A binder for the epsilon subunit of bacterial DNA polymerase III faces a chemically mixed site. Acidic and basic side chains lie among exposed hydrophobic ones, and a stretch of strand offers backbone hydrogen bonds. The problem is to satisfy all of these from one small fold.

Target sequence: MRQVVLDTETTGLEPELNHRVIEIGCVELLNRRATGRTFHRYLNPEREIDDGALAVHGISRTDLDGQPRFADIAEELLAFLSGAELVIHNAAFDVAFLDAELARLPGEPRQVASVCQVLDTLALARELHPGQRNSLDALCKRYDVDNSARELHGALLDARILADVYLAMTGGQSALPLAEHEPARAPDGTRPARVLVRAAVPLPVPAASAEELQAHEAMLALITKVSGGRCLWANQAREASGARPQQAPEPQRSSA

Starting minibinder, 63 residues: GRLYARKGKLIYERGGRVYEFDMEALLSDRSVLIYLQDYLAIPTPEERAEAQREIEEYFEARR

Co-folded model of the target and the binder:
């Protein structure tokens, strides 16, 4: 099974506001192993980049002047992605940006979902870790994936890290007895859609939903909503994270 | 302070310090989720209150 782990950097958050892709990073997996094939491009967005973006990724607008436009690399990108399952953290974001770029091309508009299947690792992580933080950095910590080599955020580096996280999430270490048997047919004759090994740790019990309600109420006491509901503050769900004794909050650590 | 929002992350720079906030999309709408524990890493209530105002204004202005 061929998969492509994909991440992008953009000029902003909303493609509807004419934000553009400035970096694409792709890593190929074949049968759960990195092949070493990658697709990595910087792109001229033909618009300004926020000053804050420069501070984070170190890419100035002038650094991109000599880079190809999306139209120049679109066919190469689609050839690389074609027939693969795309593995993307918060896939709706990157798919929306890629679809917007494809729609700017002459001819019939194409969509990513017409050439690829899409797996959203944020949605997968929320299924596996309900009520917990599921950012890429949080998953790196949870699955012991080293992200310490990151100096700045970049699409290729983040795609490599996401590949490691994805493989750990789907590796099946906690459900070894189930993973060691032939995939048993369900009594109704269906087969598992993919090798997704669930943790052997018991799923959350109903008491976790009561604790989650209390955490949500405490969170609402501390949350200030952005006008129009675009920014919400959340309490970390440590209190709902299981049987561990309640602890004093740990100091937050910045990832460099 | 200075702010930059990218996919999955909000970066806040103030006084030579850099604060990183995990930022998650909410599946039901276009809202973003920012975690209180990242906000509490800012050391004083006065600095936190200012950061909160700046973050809220940042997203409001990005409409």

Every structure and outcome here is computed, and none is measured. Each variant is compared with the parent, the best design so far, and substitutions always refer to the binder.

The first variant is K7S+K9R+Y35D. In the parent, K7 forms salt bridges with the target's D7 and D94, K9 pairs with its D137, and Y35 rests against its R133, A234 and Q236. The prediction is a much worse binder, with no reliable placement on the target. Arginine keeps the charge at position 9, so the lost lysine at 7 and ring at 35 are the likelier causes.

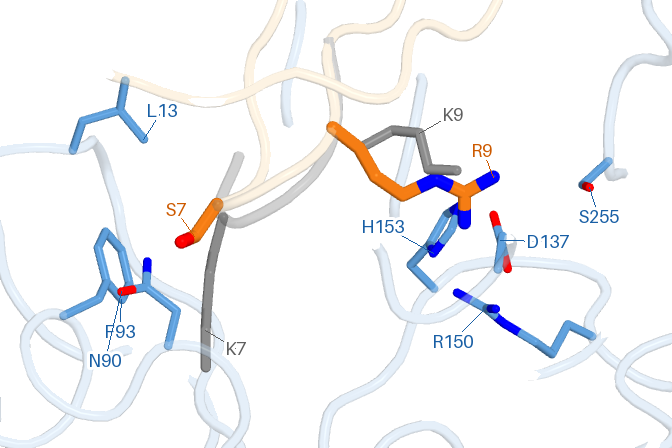
K7S and K9R overlaid on the parent's pose near target F93, D137 and H153, with old side chains gray, new ones orange and target residues blue. The close-ups each come from a single predicted structure, whose polar contacts are dashed; the text follows the consensus of the predictions, so the two can differ.

In R6Q+A25V+L33W, R6 starts out paired with the target's E9 and D158, the backbone of A25 bonds to target R126, and L33 lies against target L232 and A234. With these substitutions included, the binder is expected to underperform the parent. Its pose is uncertain. Glutamine cannot form salt bridges, and tryptophan may crowd the target's strand.

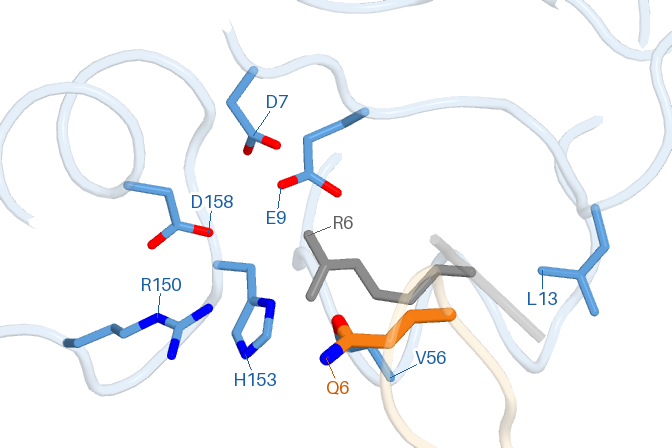
R6Q with target E9, R150, H153 and D158.

D22P+Q37R+R63E alters D22, which engages the target's R133 and S135, along with Q37 and R63, which touch its Q236 and R230. Owing to these changes, the modelled complex weakens sharply and has no settled arrangement. Proline removes a carboxylate and a backbone NH from a binder strand, which could disturb both recognition and folding.

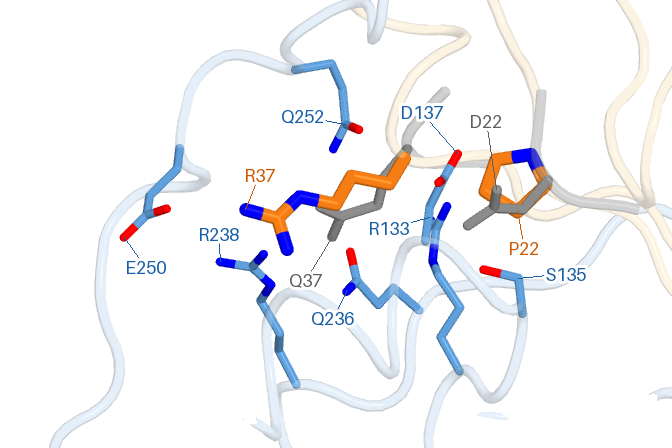
Q37R and D22P overlaid on the parent's pose near target R133, S135 and Q236.

D22L+L33E+L36N revisits D22 and L33 and adds L36, which contacts the target's L222 and bonds through its backbone to target A234. This is probably a far poorer binder, and no dependable pose emerges. Polarity may be misplaced throughout: leucine replaces a salt-bridging acid, while polar groups replace leucines on nonpolar surface.

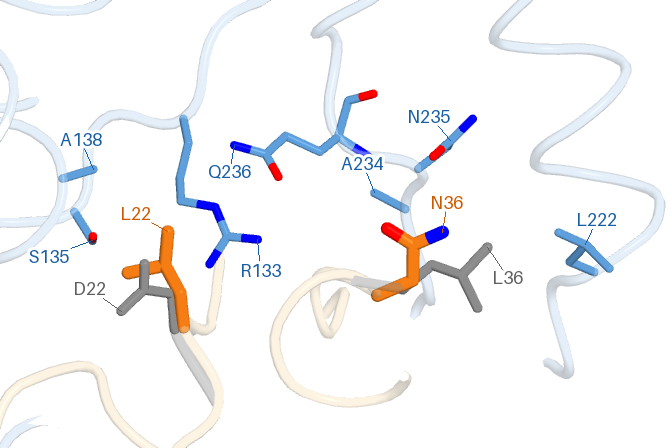
L36N and D22L overlaid on the parent's pose near target R133, L222 and A234.

Next comes I34T+Q37L+A41L. I34 nestles against the target's C231 and W233 within the paired strands, Q37 meets target Q236, and A41 has no lasting contact. A binder carrying this set is predicted to fall far behind the parent, without a clear docking position. Threonine keeps isoleucine's branching but plausibly offers the target's tryptophan too little hydrocarbon.

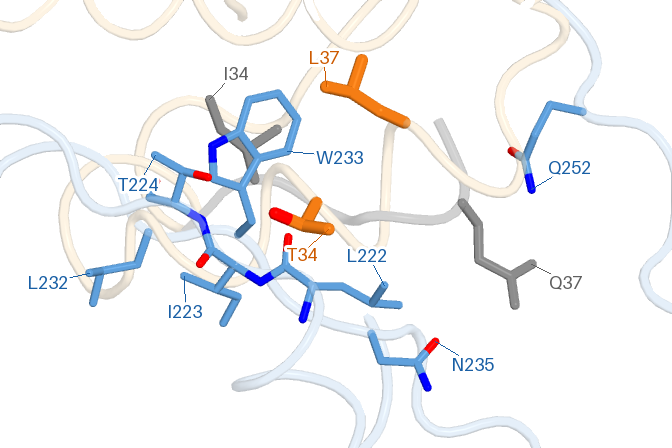
I34T and Q37L overlaid on the parent's pose near target L232, W233 and N235.

K7H+E56R+R62I replaces the salt-bridging K7, an E56 that lies against the target's T224 and V226, and an R62 paired with its D50. Together they greatly weaken the computed complex, leaving its geometry unresolved. Histidine is shorter than lysine and mostly neutral, and isoleucine is uncharged, so ion pairs may be lost at separate sites.

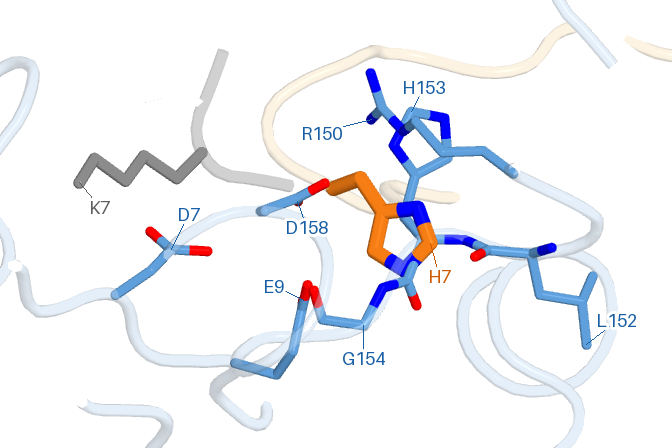
K7H overlaid on the parent's pose near target D7, E9 and D158.

R6S+Y35K+R62D changes both arginines that face target acids, as well as the Y35 ring beside target R133. The forecast is much poorer binding, with no trustworthy pose. Repulsion is a possible reason, since K35 would approach the target's R133 and D62 its D50.

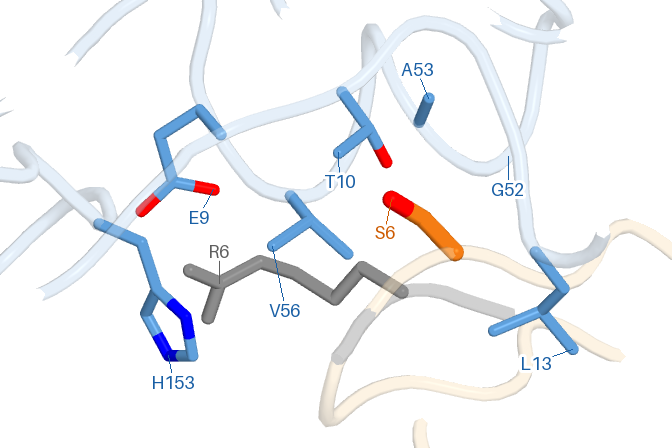
R6S with target E9, V56 and H153.

In I11L+A25V+L27I, the outgoing I11 touches target V56, A25 makes its backbone bond to target R126, and L27 has no regular partner. With this trio, the binder is predicted to outbind the parent, and it becomes the new parent. The pose shifts. L11 still meets target V56, V25 settles against target L13 and F93 with a backbone bond to N90, and I27 reaches target A92 and F93. Better coverage of this hydrophobic patch probably helps, although no substitution is tested alone. The result also suggests that R6Q or L33W, more than A25V, hurt the second variant.

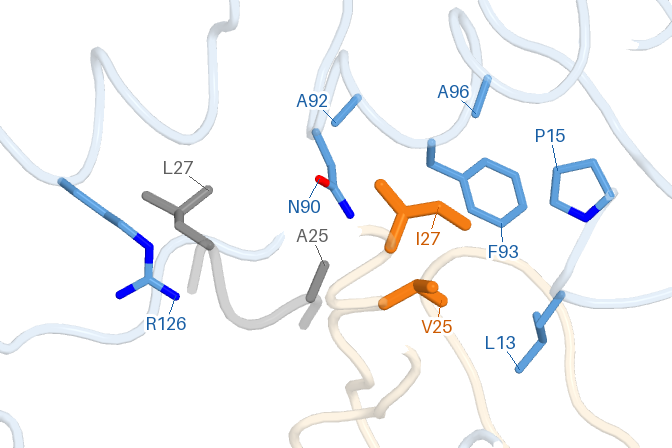
A25V and L27I with target L13, N90, A92 and F93.

K7M+R48L+Q52M acts on K7, still paired with the target's aspartates, on R48, which grazes target A218, and on Q52, which leans on target W233. The modelled complex is much weaker as a result, and cannot be placed with confidence. Methionine approximates lysine's reach without its charge, suggesting that length alone is insufficient at position 7.

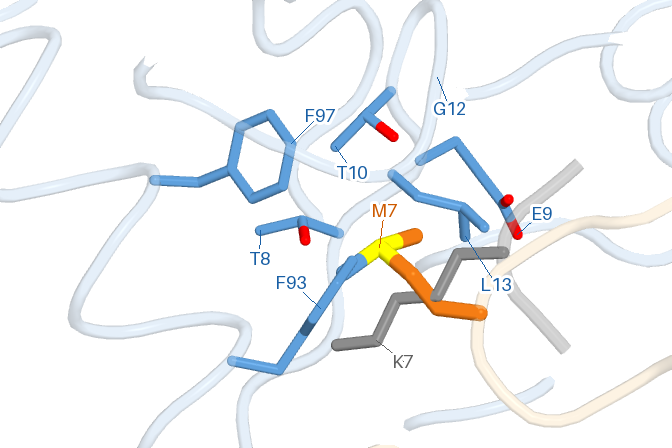
K7M with target E9, L13 and F93.

L11E+L40V+R63K involves L11 against target V56, L40 with no persistent contact, and R63 brushing target L17 and S227. This is probably a neutral change, and the parent stays. In a shifted pose, E11 only skims target V56, V40 remains uninvolved, and K63 lightly touches target L17 and R230. Binder R62 gains a salt bridge to target E14 as binder R30 loses one. These positions seem peripheral, though opposing effects could cancel.

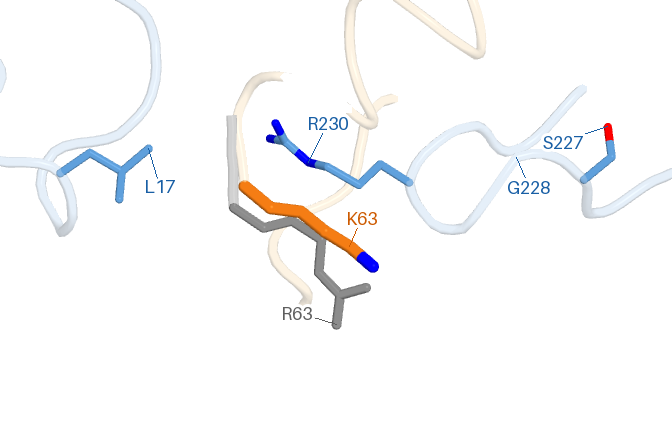
R63K with target L17, S227 and R230.

In R6H+E20Y+L33G, R6 is again the partner of the target's E9, D158 and H153, E20 makes no consistent contact, and L33 covers target I223 and A234. So substituted, the binder is expected to trail the parent badly, and its position is indeterminate. Histidine is a poor stand-in for arginine's charge, and glycine may both strip away packing and loosen the pairing strand.

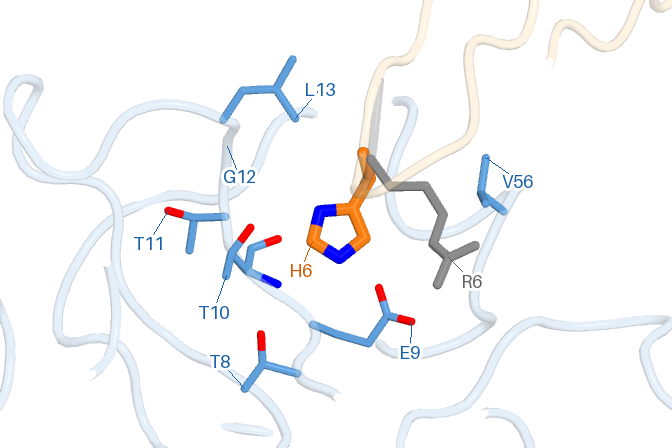
R6H overlaid on the parent's pose near target E9, L13 and V56.

G8P+D22E+Y39L changes a loop glycine with no stable target contact, the aspartate serving target R133 and S135, and a tyrosine against target A218 and W233. With these changes the predicted complex strengthens, and the variant becomes the parent. E22 preserves the salt bridge and hydrogen bond, L39 retains target W233, and P8 stays out of contact. As the pose adjusts, binder E56 gains a hydrogen bond to target W233, and binder R30 a backbone bond to target R230 while losing its pairing with target E14. Proline may stiffen the loop beside K7, but the contacts single out no cause.

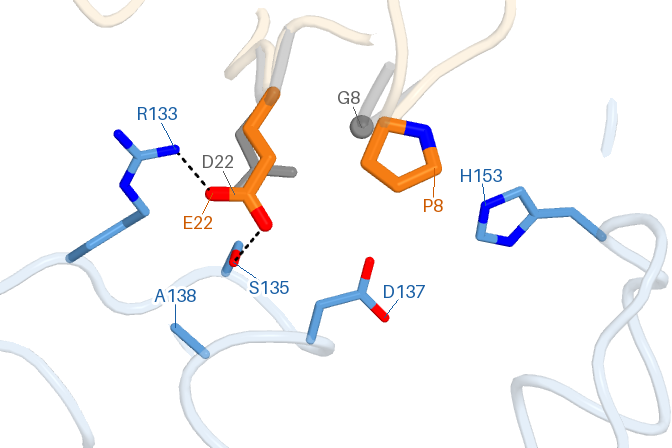
D22E and G8P with target R133, S135, D137 and H153.

V25A+L36F+I55H concerns V25, on the target's L13 and F93, and L36 and I55, which both touch its W233. The likely result is a much weaker binder, and no convincing pose is found. Alanine gives up hydrophobic contact, but the starting design docks with it, so bulk or polarity beside the target's tryptophan probably contributes.

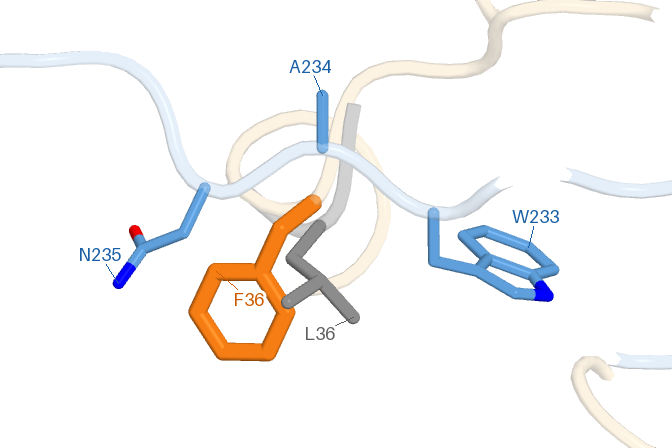
L36F overlaid on the parent's pose near target W233, A234 and N235.

K7P+V25D+I55T takes K7 from the target's D7 and D94, V25 from its hydrophobic patch, and I55 from its W233. As long as all three are present, the binder is predicted to do far worse than the parent, with no well-defined binding mode. Losing the cation and putting polar groups on nonpolar surfaces could each be costly.

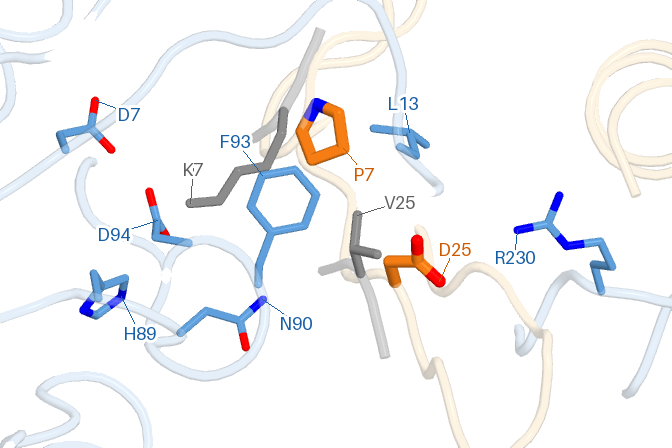
K7P and V25D overlaid on the parent's pose near target D7, L13, F93 and D94.

In L39F+R62V+R63E, L39 initially contacts target W233, R62 bonds through its backbone to target R230, and R63 lies against that same arginine. The set markedly weakens the computed complex and leaves the pose in doubt. The contacts do not explain this well, since position 39 has already accommodated a ring. Losing positive charge from the binder's tail may matter, as lysine at 63 appears tolerated.

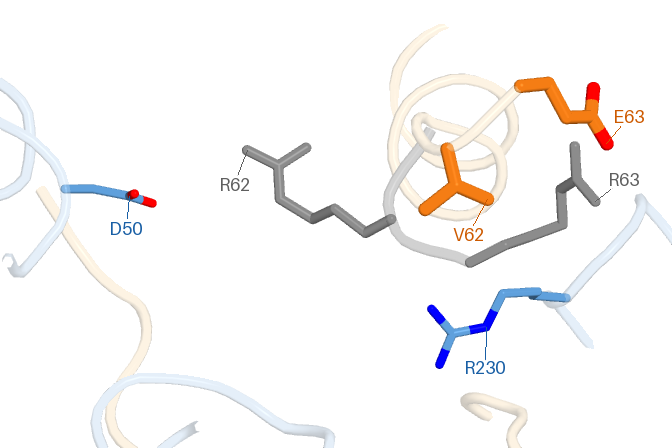
R62V and R63E overlaid on the parent's pose near target D50 and R230.

The best design overall carries I11L+A25V+L27I and G8P+D22E+Y39L. It has a confidently modelled interface and is predicted to bind far better than the start.

Final sequence: GRLYARKPKLLYERGGRVYEFEMEVLISDRSVLIYLQDLLAIPTPEERAEAQREIEEYFEARR

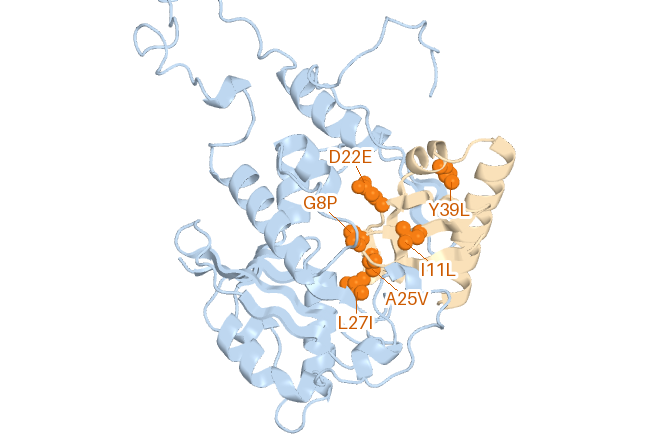
The final complex, with the target pale blue, the binder pale orange and side chains that differ from the start as orange spheres.

Because the substitutions come in groups, preferences at single positions remain inferences. The predictions favor long cations at binder positions 6 and 7, facing the target's E9, D7 and D94, and a cation at 9 for its D137. They favor acids at 22, 24 and 38, facing target R133 and R126. Branched hydrophobic residues at 25 and 27 suit the patch around target L13, A92 and F93.

Binder residues 32 to 36 pair with the target's backbone from R230 to A234, with leucine at 33 and tyrosine at 35 packing alongside. Aliphatic side chains at 34, 36, 39 and 55 gather around target W233. Positions 11 and 40 appear more forgiving. The predictions argue against neutralizing 6, 7 or 22, putting polar groups on the hydrophobic contacts, greatly resizing 33, or stripping the basic residues from 62 and 63.